Designing a minibinder for a low molecular weight protein tyrosine phosphatase

The target is a low molecular weight protein tyrosine phosphatase from Verrucomicrobiota.

Target sequence: MKKILFLCMGNICRSPAGHCVFQHLVDEAGLSNQFEIESAGTIGFHVGSLPDSRMQQSMRARNIPIIGRSRQLKAADLEDYDLILAMDRDNLADARALDSTGKLKHKVELFCDYCTAHNESEVPDPYYGGDRGFEHVLDLIEDGCANLLKKLSSQ

Starting binder sequence: QRSYLEKLYEQQLEAFKKIVDYLTKGNIEDREQAKELLKEFKSAKGASVEEQQRIWRKIRRFFKMLLYAREEEGLDTEELKERFSQLESY

All structures and binding outcomes here are computed predictions, not measurements.

Problem: The first candidate changes A to D at position 69, in the binder's third helix. Is it predicted to bind worse than the starting design?

Solution: No, better. A69 only grazes target F45 and Y127, whereas D69 hydrogen-bonds to target H46 and Y127. Offering an acceptor to these polar side chains probably explains the gain. Elsewhere, binder Q33 adds a hydrogen bond to the target's F45 backbone, F62 meets target I43, and M65 loses a backbone hydrogen bond with target Y128. This candidate becomes the current lead.

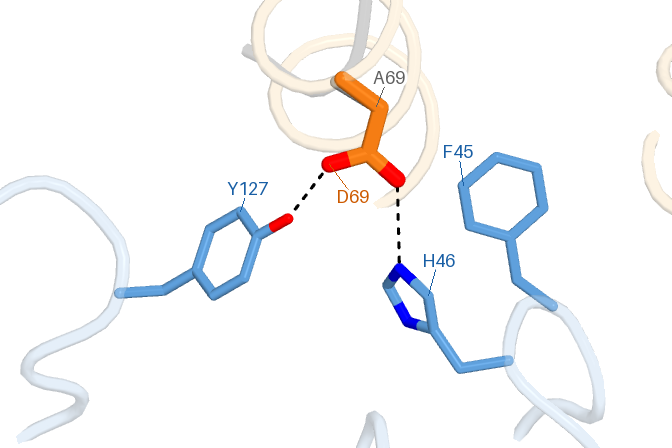
A to D at position 69 beside target F45, H46 and Y127, with the old side chain gray, the new one orange and target residues blue. These views use one predicted model apiece and draw its polar contacts as dashes; the text follows the consensus of the predictions, so the two can differ.

Problem: Predict how Q to T at position 33, in the binder's second helix, affects complex formation.

Solution: Complex formation is predicted to be favored. Q33 hydrogen-bonds to the backbone of target G44 and F45 and rests against F45; the shorter T33 only brushes I43, G44 and F45. Binder M65 regains its bond with target Y128, but the contacts do not clearly explain the improvement. T33 is carried forward.

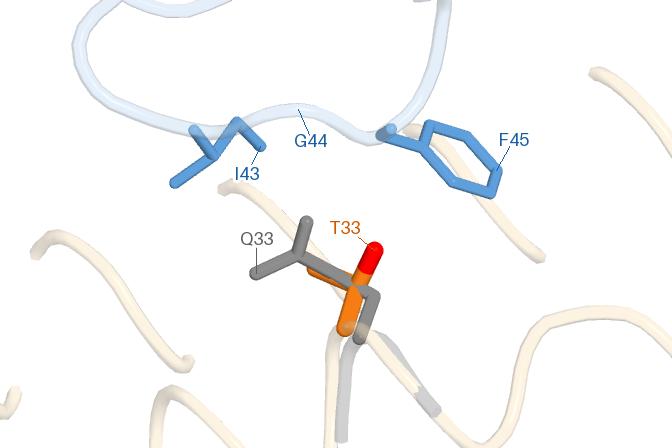
Q to T at position 33, with target I43, G44 and F45.

Problem: Does D to G at position 30, in a binder loop, together with Y to F at position 68, in the third helix, reduce the predicted hold on the target?

Solution: No, the modelled hold becomes firmer. G30 largely gives up the contact D30 makes with target F45. F68 loses the tyrosine's hydrogen bond to target R54 but still lies against that residue and Y127, suggesting that the ring matters more than the hydroxyl. Neither substitution can be credited alone, and both join the current lead.

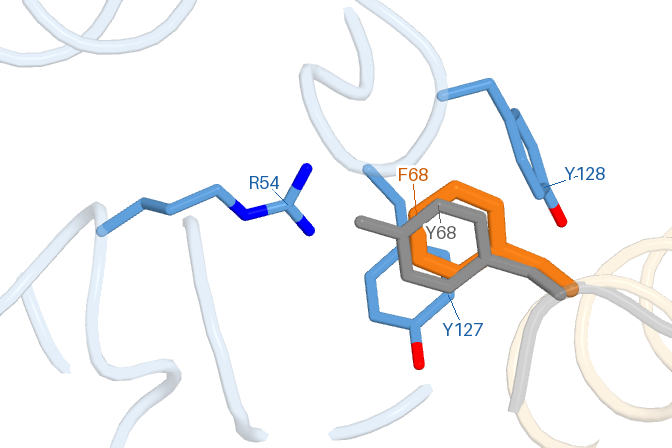
Y to F at position 68, with target R54, Y127 and Y128.

Problem: Should K to F at position 58, in the third helix, be considered a downgrade from the current lead?

Solution: Yes, a large predicted downgrade. K58 lies against target I43 and forms a salt bridge with target D94. F58 touches both and also reaches M9 and T42, but cannot pair with a charge. Binder T33 and R54 also lose contact with target F45 and D90, respectively. Extra nonpolar contact apparently cannot replace the salt bridge, and K58 stays.

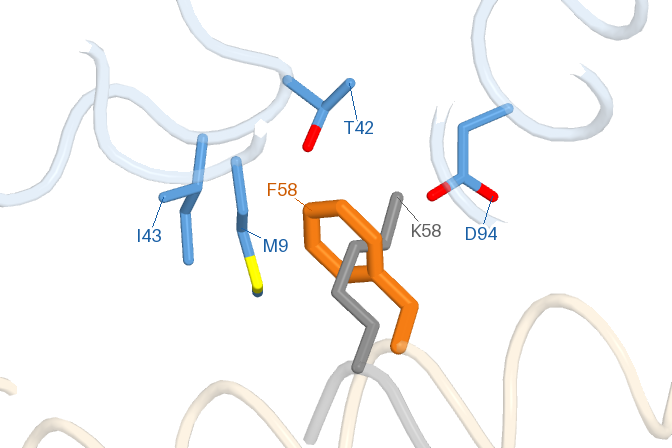
K to F at position 58, with target M9, T42, I43 and D94.

Problem: Is a candidate with K to E at position 58 expected to bind worse?

Solution: Yes, far worse in the prediction. The binder cannot be placed reliably, so its new contacts are unknown. Glutamate would put a negative charge where lysine pairs with target D94, making repulsion a plausible cause. The substitution is dropped.

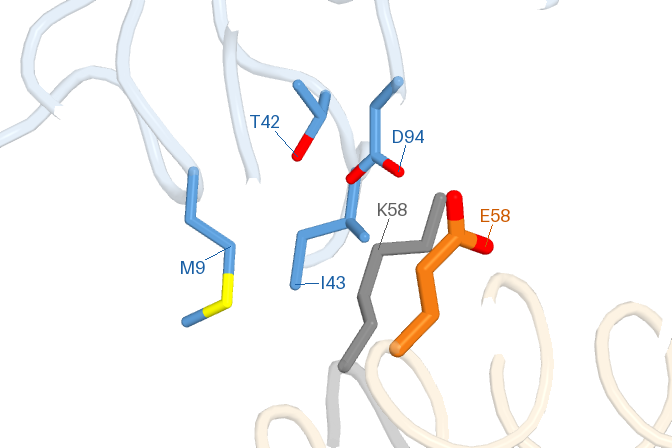
K to E at position 58, with target M9, T42, I43 and D94.

Problem: Predict the effect on complex formation of R to K at position 61 with F to L at position 63, both in the third helix.

Solution: Complex formation is predicted to be essentially unaffected. Like R61, K61 touches target M9, forms a salt bridge with D90 and makes a backbone hydrogen bond with Y128, although the bridge to D88 disappears. Position 63 has no lasting target contact with either residue. The current lead stands.

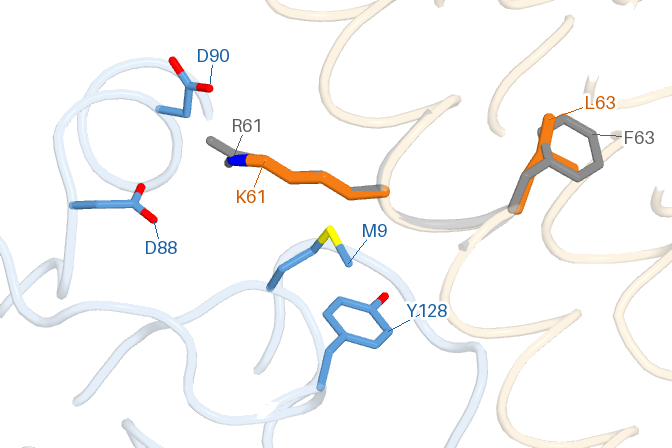
R to K at position 61 and F to L at position 63, with target M9, D88, D90 and Y128.

Problem: Does K to G at position 58, combined with K to H at position 64 in the same helix, loosen the predicted hold?

Solution: Yes, the modelled hold is greatly reduced. H64 keeps the lysine's contact with target Y128, but G58 abandons target I43 and D94 and scarcely reaches M9. Binder R54 also packs less against D94. Given the other substitutions at 58, losing that lysine is the likelier cause, though H64 may contribute. Neither is kept.

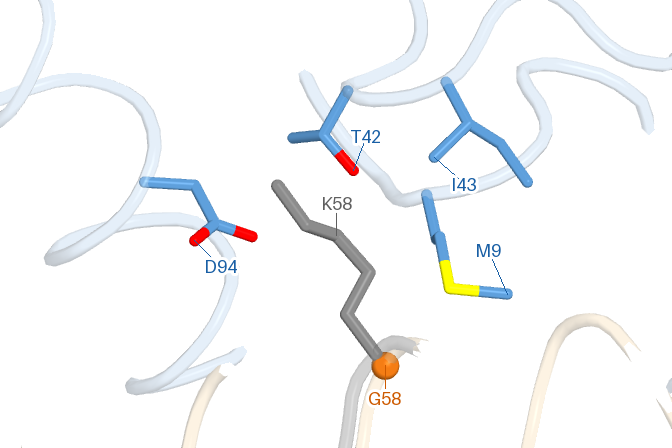
K to G at position 58, with target M9, T42, I43 and D94.

Problem: Is T to M at position 33, with F to L at position 62 in the third helix, a downgrade?

Solution: Yes, the predicted downgrade is large. In the current lead, T33 and F62 both sit against target I43 and F45. M33 keeps only F45, while L62 just skims M9 and I43. Binder E32 and E36 move against F45 and I43, and binder R54 and K58 lose packing against target D90 and D94, respectively. The pair seems to unseat the binder from this nonpolar patch, though the two effects cannot be separated. Both are discarded.

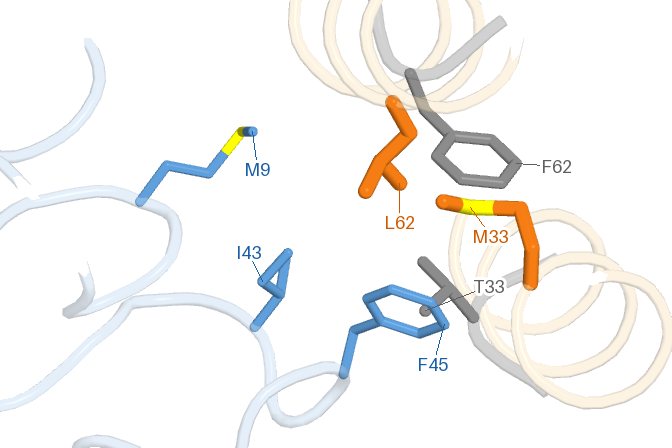
T to M at position 33 and F to L at position 62, with target M9, I43 and F45 and the old binder overlaid on the new pose.

Problem: Is a candidate with E to Q at position 36, in the second helix, and R to K at position 61 predicted to bind worse?

Solution: No, about equally. E36 hardly reaches target Q72, whereas Q36 hydrogen-bonds to it. K61 again keeps the bridge to target D90 and loses the one to D88. These differences may be minor or may offset each other. The current lead is unchanged.

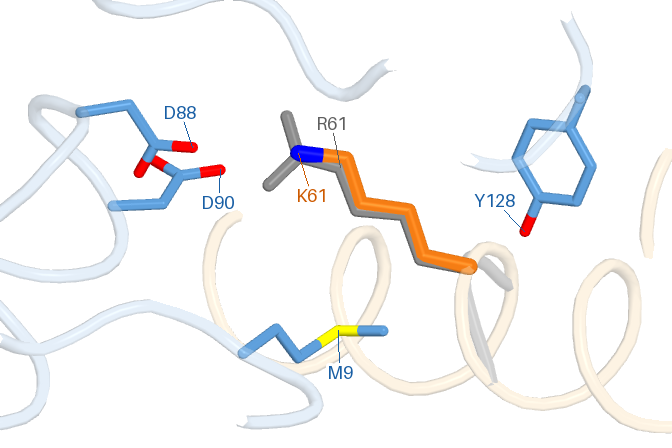
R to K at position 61, with target M9, D88, D90 and Y128.

Problem: Predict how complex formation responds to E to Q at position 36 with F to L at position 84, in the fourth helix.

Solution: It is predicted to stay much the same. This time Q36 only brushes target Q72, so its hydrogen bond looks unreliable. Neither residue at 84 steadily touches the target, and binder R61 loses its bridge to target D88 without evident cost. Neither substitution is adopted.

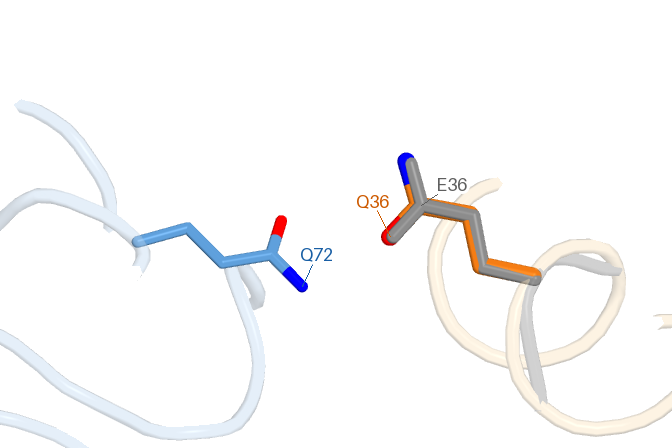
E to Q at position 36, with target Q72.

Problem: Does R to S at position 61, alongside L to F at position 66 in the same helix, weaken the predicted hold?

Solution: No, the modelled hold is about the same. S61 still touches target M9 but loses the bridges to D88 and D90 and the bond with Y128. F66, like leucine, rests on target F45. Elsewhere, binder R54 trades contact with target D90 for A97, D69 settles against target Y127, and T33 leaves target I43. The charge at 61 appears dispensable, perhaps because binder R57 also pairs with D90, although F66 could be masking a loss. The current lead remains.

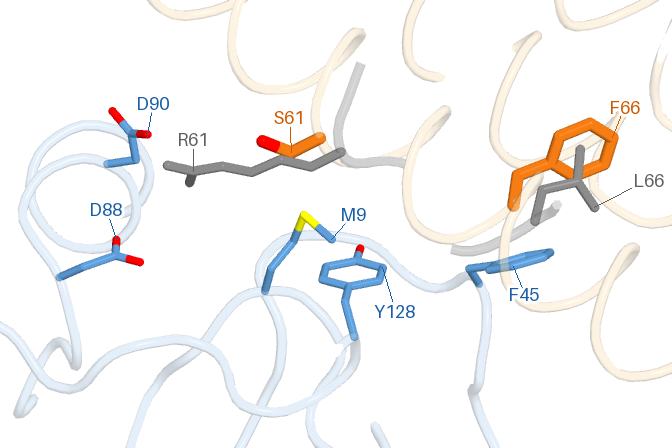
R to S at position 61 and L to F at position 66, with target M9, F45, D88, D90 and Y128.

Problem: Should R to M at position 54 with K to W at position 64, both in the binder's third helix, count as a downgrade?

Solution: Yes, a severe predicted downgrade. No dependable bound arrangement emerges. In the current lead, binder R54 lies across target D90, A93 and D94, forming a salt bridge with D94, and K64 touches target Y128. Methionine cannot make that bridge, and tryptophan may crowd Y128. Either could be responsible, and neither is kept.

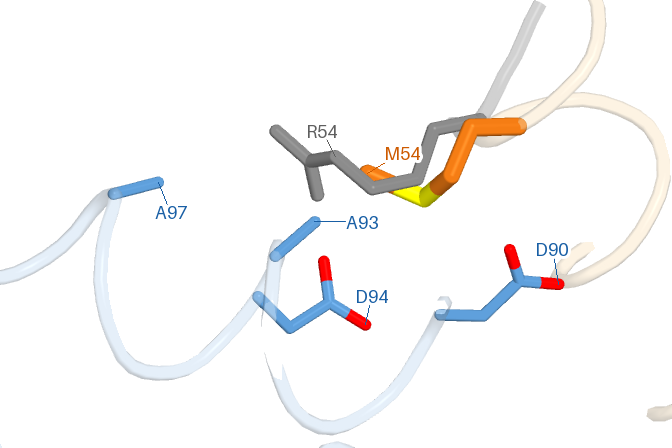
R to M at position 54, with target D90, A93, D94 and A97.

Problem: Is E to Q at position 36, on its own, expected to bind worse?

Solution: No, about equally in the prediction. Both side chains make only glancing contact with target Q72, so the charge at this edge position seems unimportant. E36 stays.

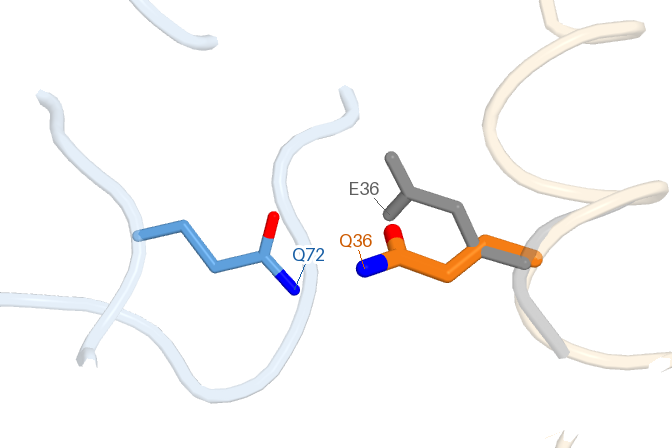
E to Q at position 36, with target Q72.

Problem: Predict the outcome for complex formation of R to K at position 61 alone.

Solution: It is predicted to be essentially unaffected. Lysine preserves the contacts with target M9, D90 and Y128. With no other substitution to compensate, this suggests that the lost bridge to D88 adds little. R61 stays.

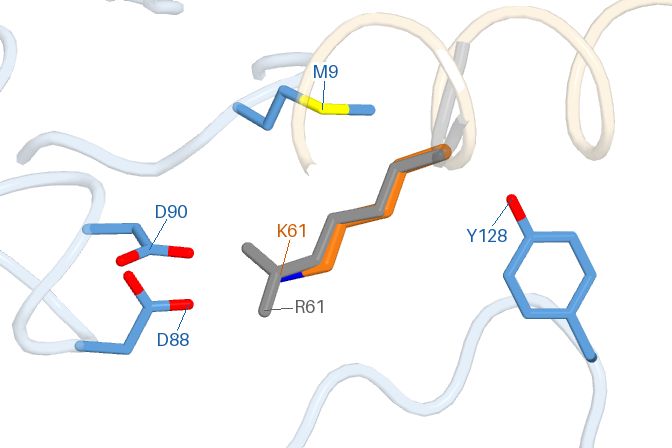
R to K at position 61, with target M9, D88, D90 and Y128.

Problem: Does R to K at position 61 with L to M at position 66 reduce the predicted hold?

Solution: No, the modelled hold is much the same. K61 behaves as before, and M66 takes over leucine's contact with target F45, which seems to accept various nonpolar partners here. Neither substitution is carried forward.

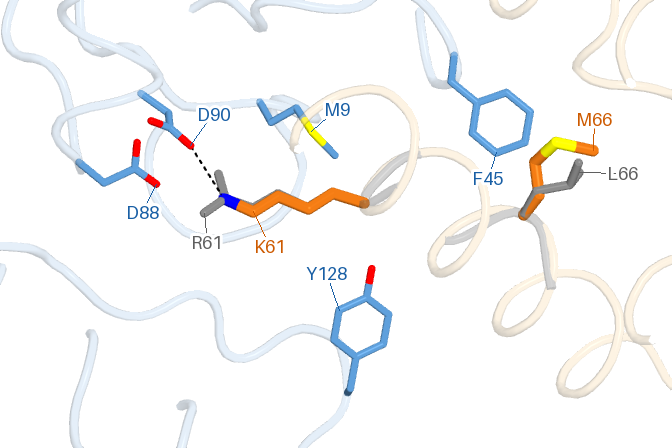
R to K at position 61 and L to M at position 66, with target M9, F45, D88, D90 and Y128.

The best design overall carries D to G at position 30, Q to T at position 33, Y to F at position 68 and A to D at position 69. It is predicted to bind far better than the starting design, with a confidently modelled interface.

Final binder sequence: QRSYLEKLYEQQLEAFKKIVDYLTKGNIEGRETAKELLKEFKSAKGASVEEQQRIWRKIRRFFKMLLFDREEEGLDTEELKERFSQLESY

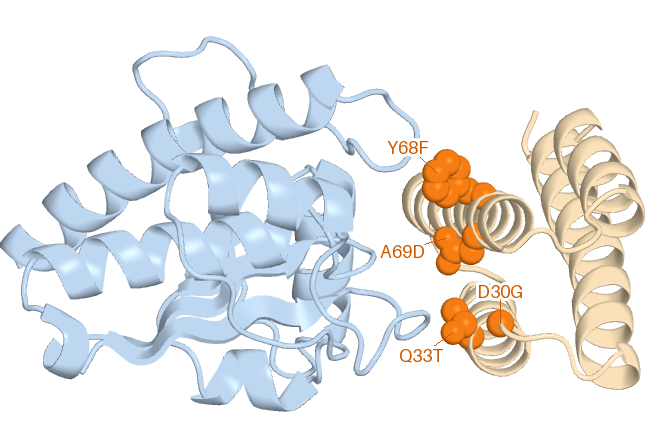
The final complex, with the target pale blue, the binder pale orange and side chains that differ from the start as orange spheres.

The predictions favor a binder whose third helix presents positive charge to target D90 and D94. Lysine at 58 has the clearest support, with arginine at 54 and 57 alongside it. Around target I43 and F45, they favor threonine at 33 and phenylalanine at 62, with nonpolar side chains at 65 and 66. Near target H46 and Y127, they favor a hydrogen-bond acceptor, aspartate, at 69. An aromatic ring at 68 covers target R54 and Y127, with phenylalanine favored when accompanied by glycine at 30.

Binder positions 36, 61, 63 and 84 tolerate the substitutions tried. The predictions argue against removing or reversing the charge at 58, combining methionine at 33 with leucine at 62, and combining methionine at 54 with tryptophan at 64.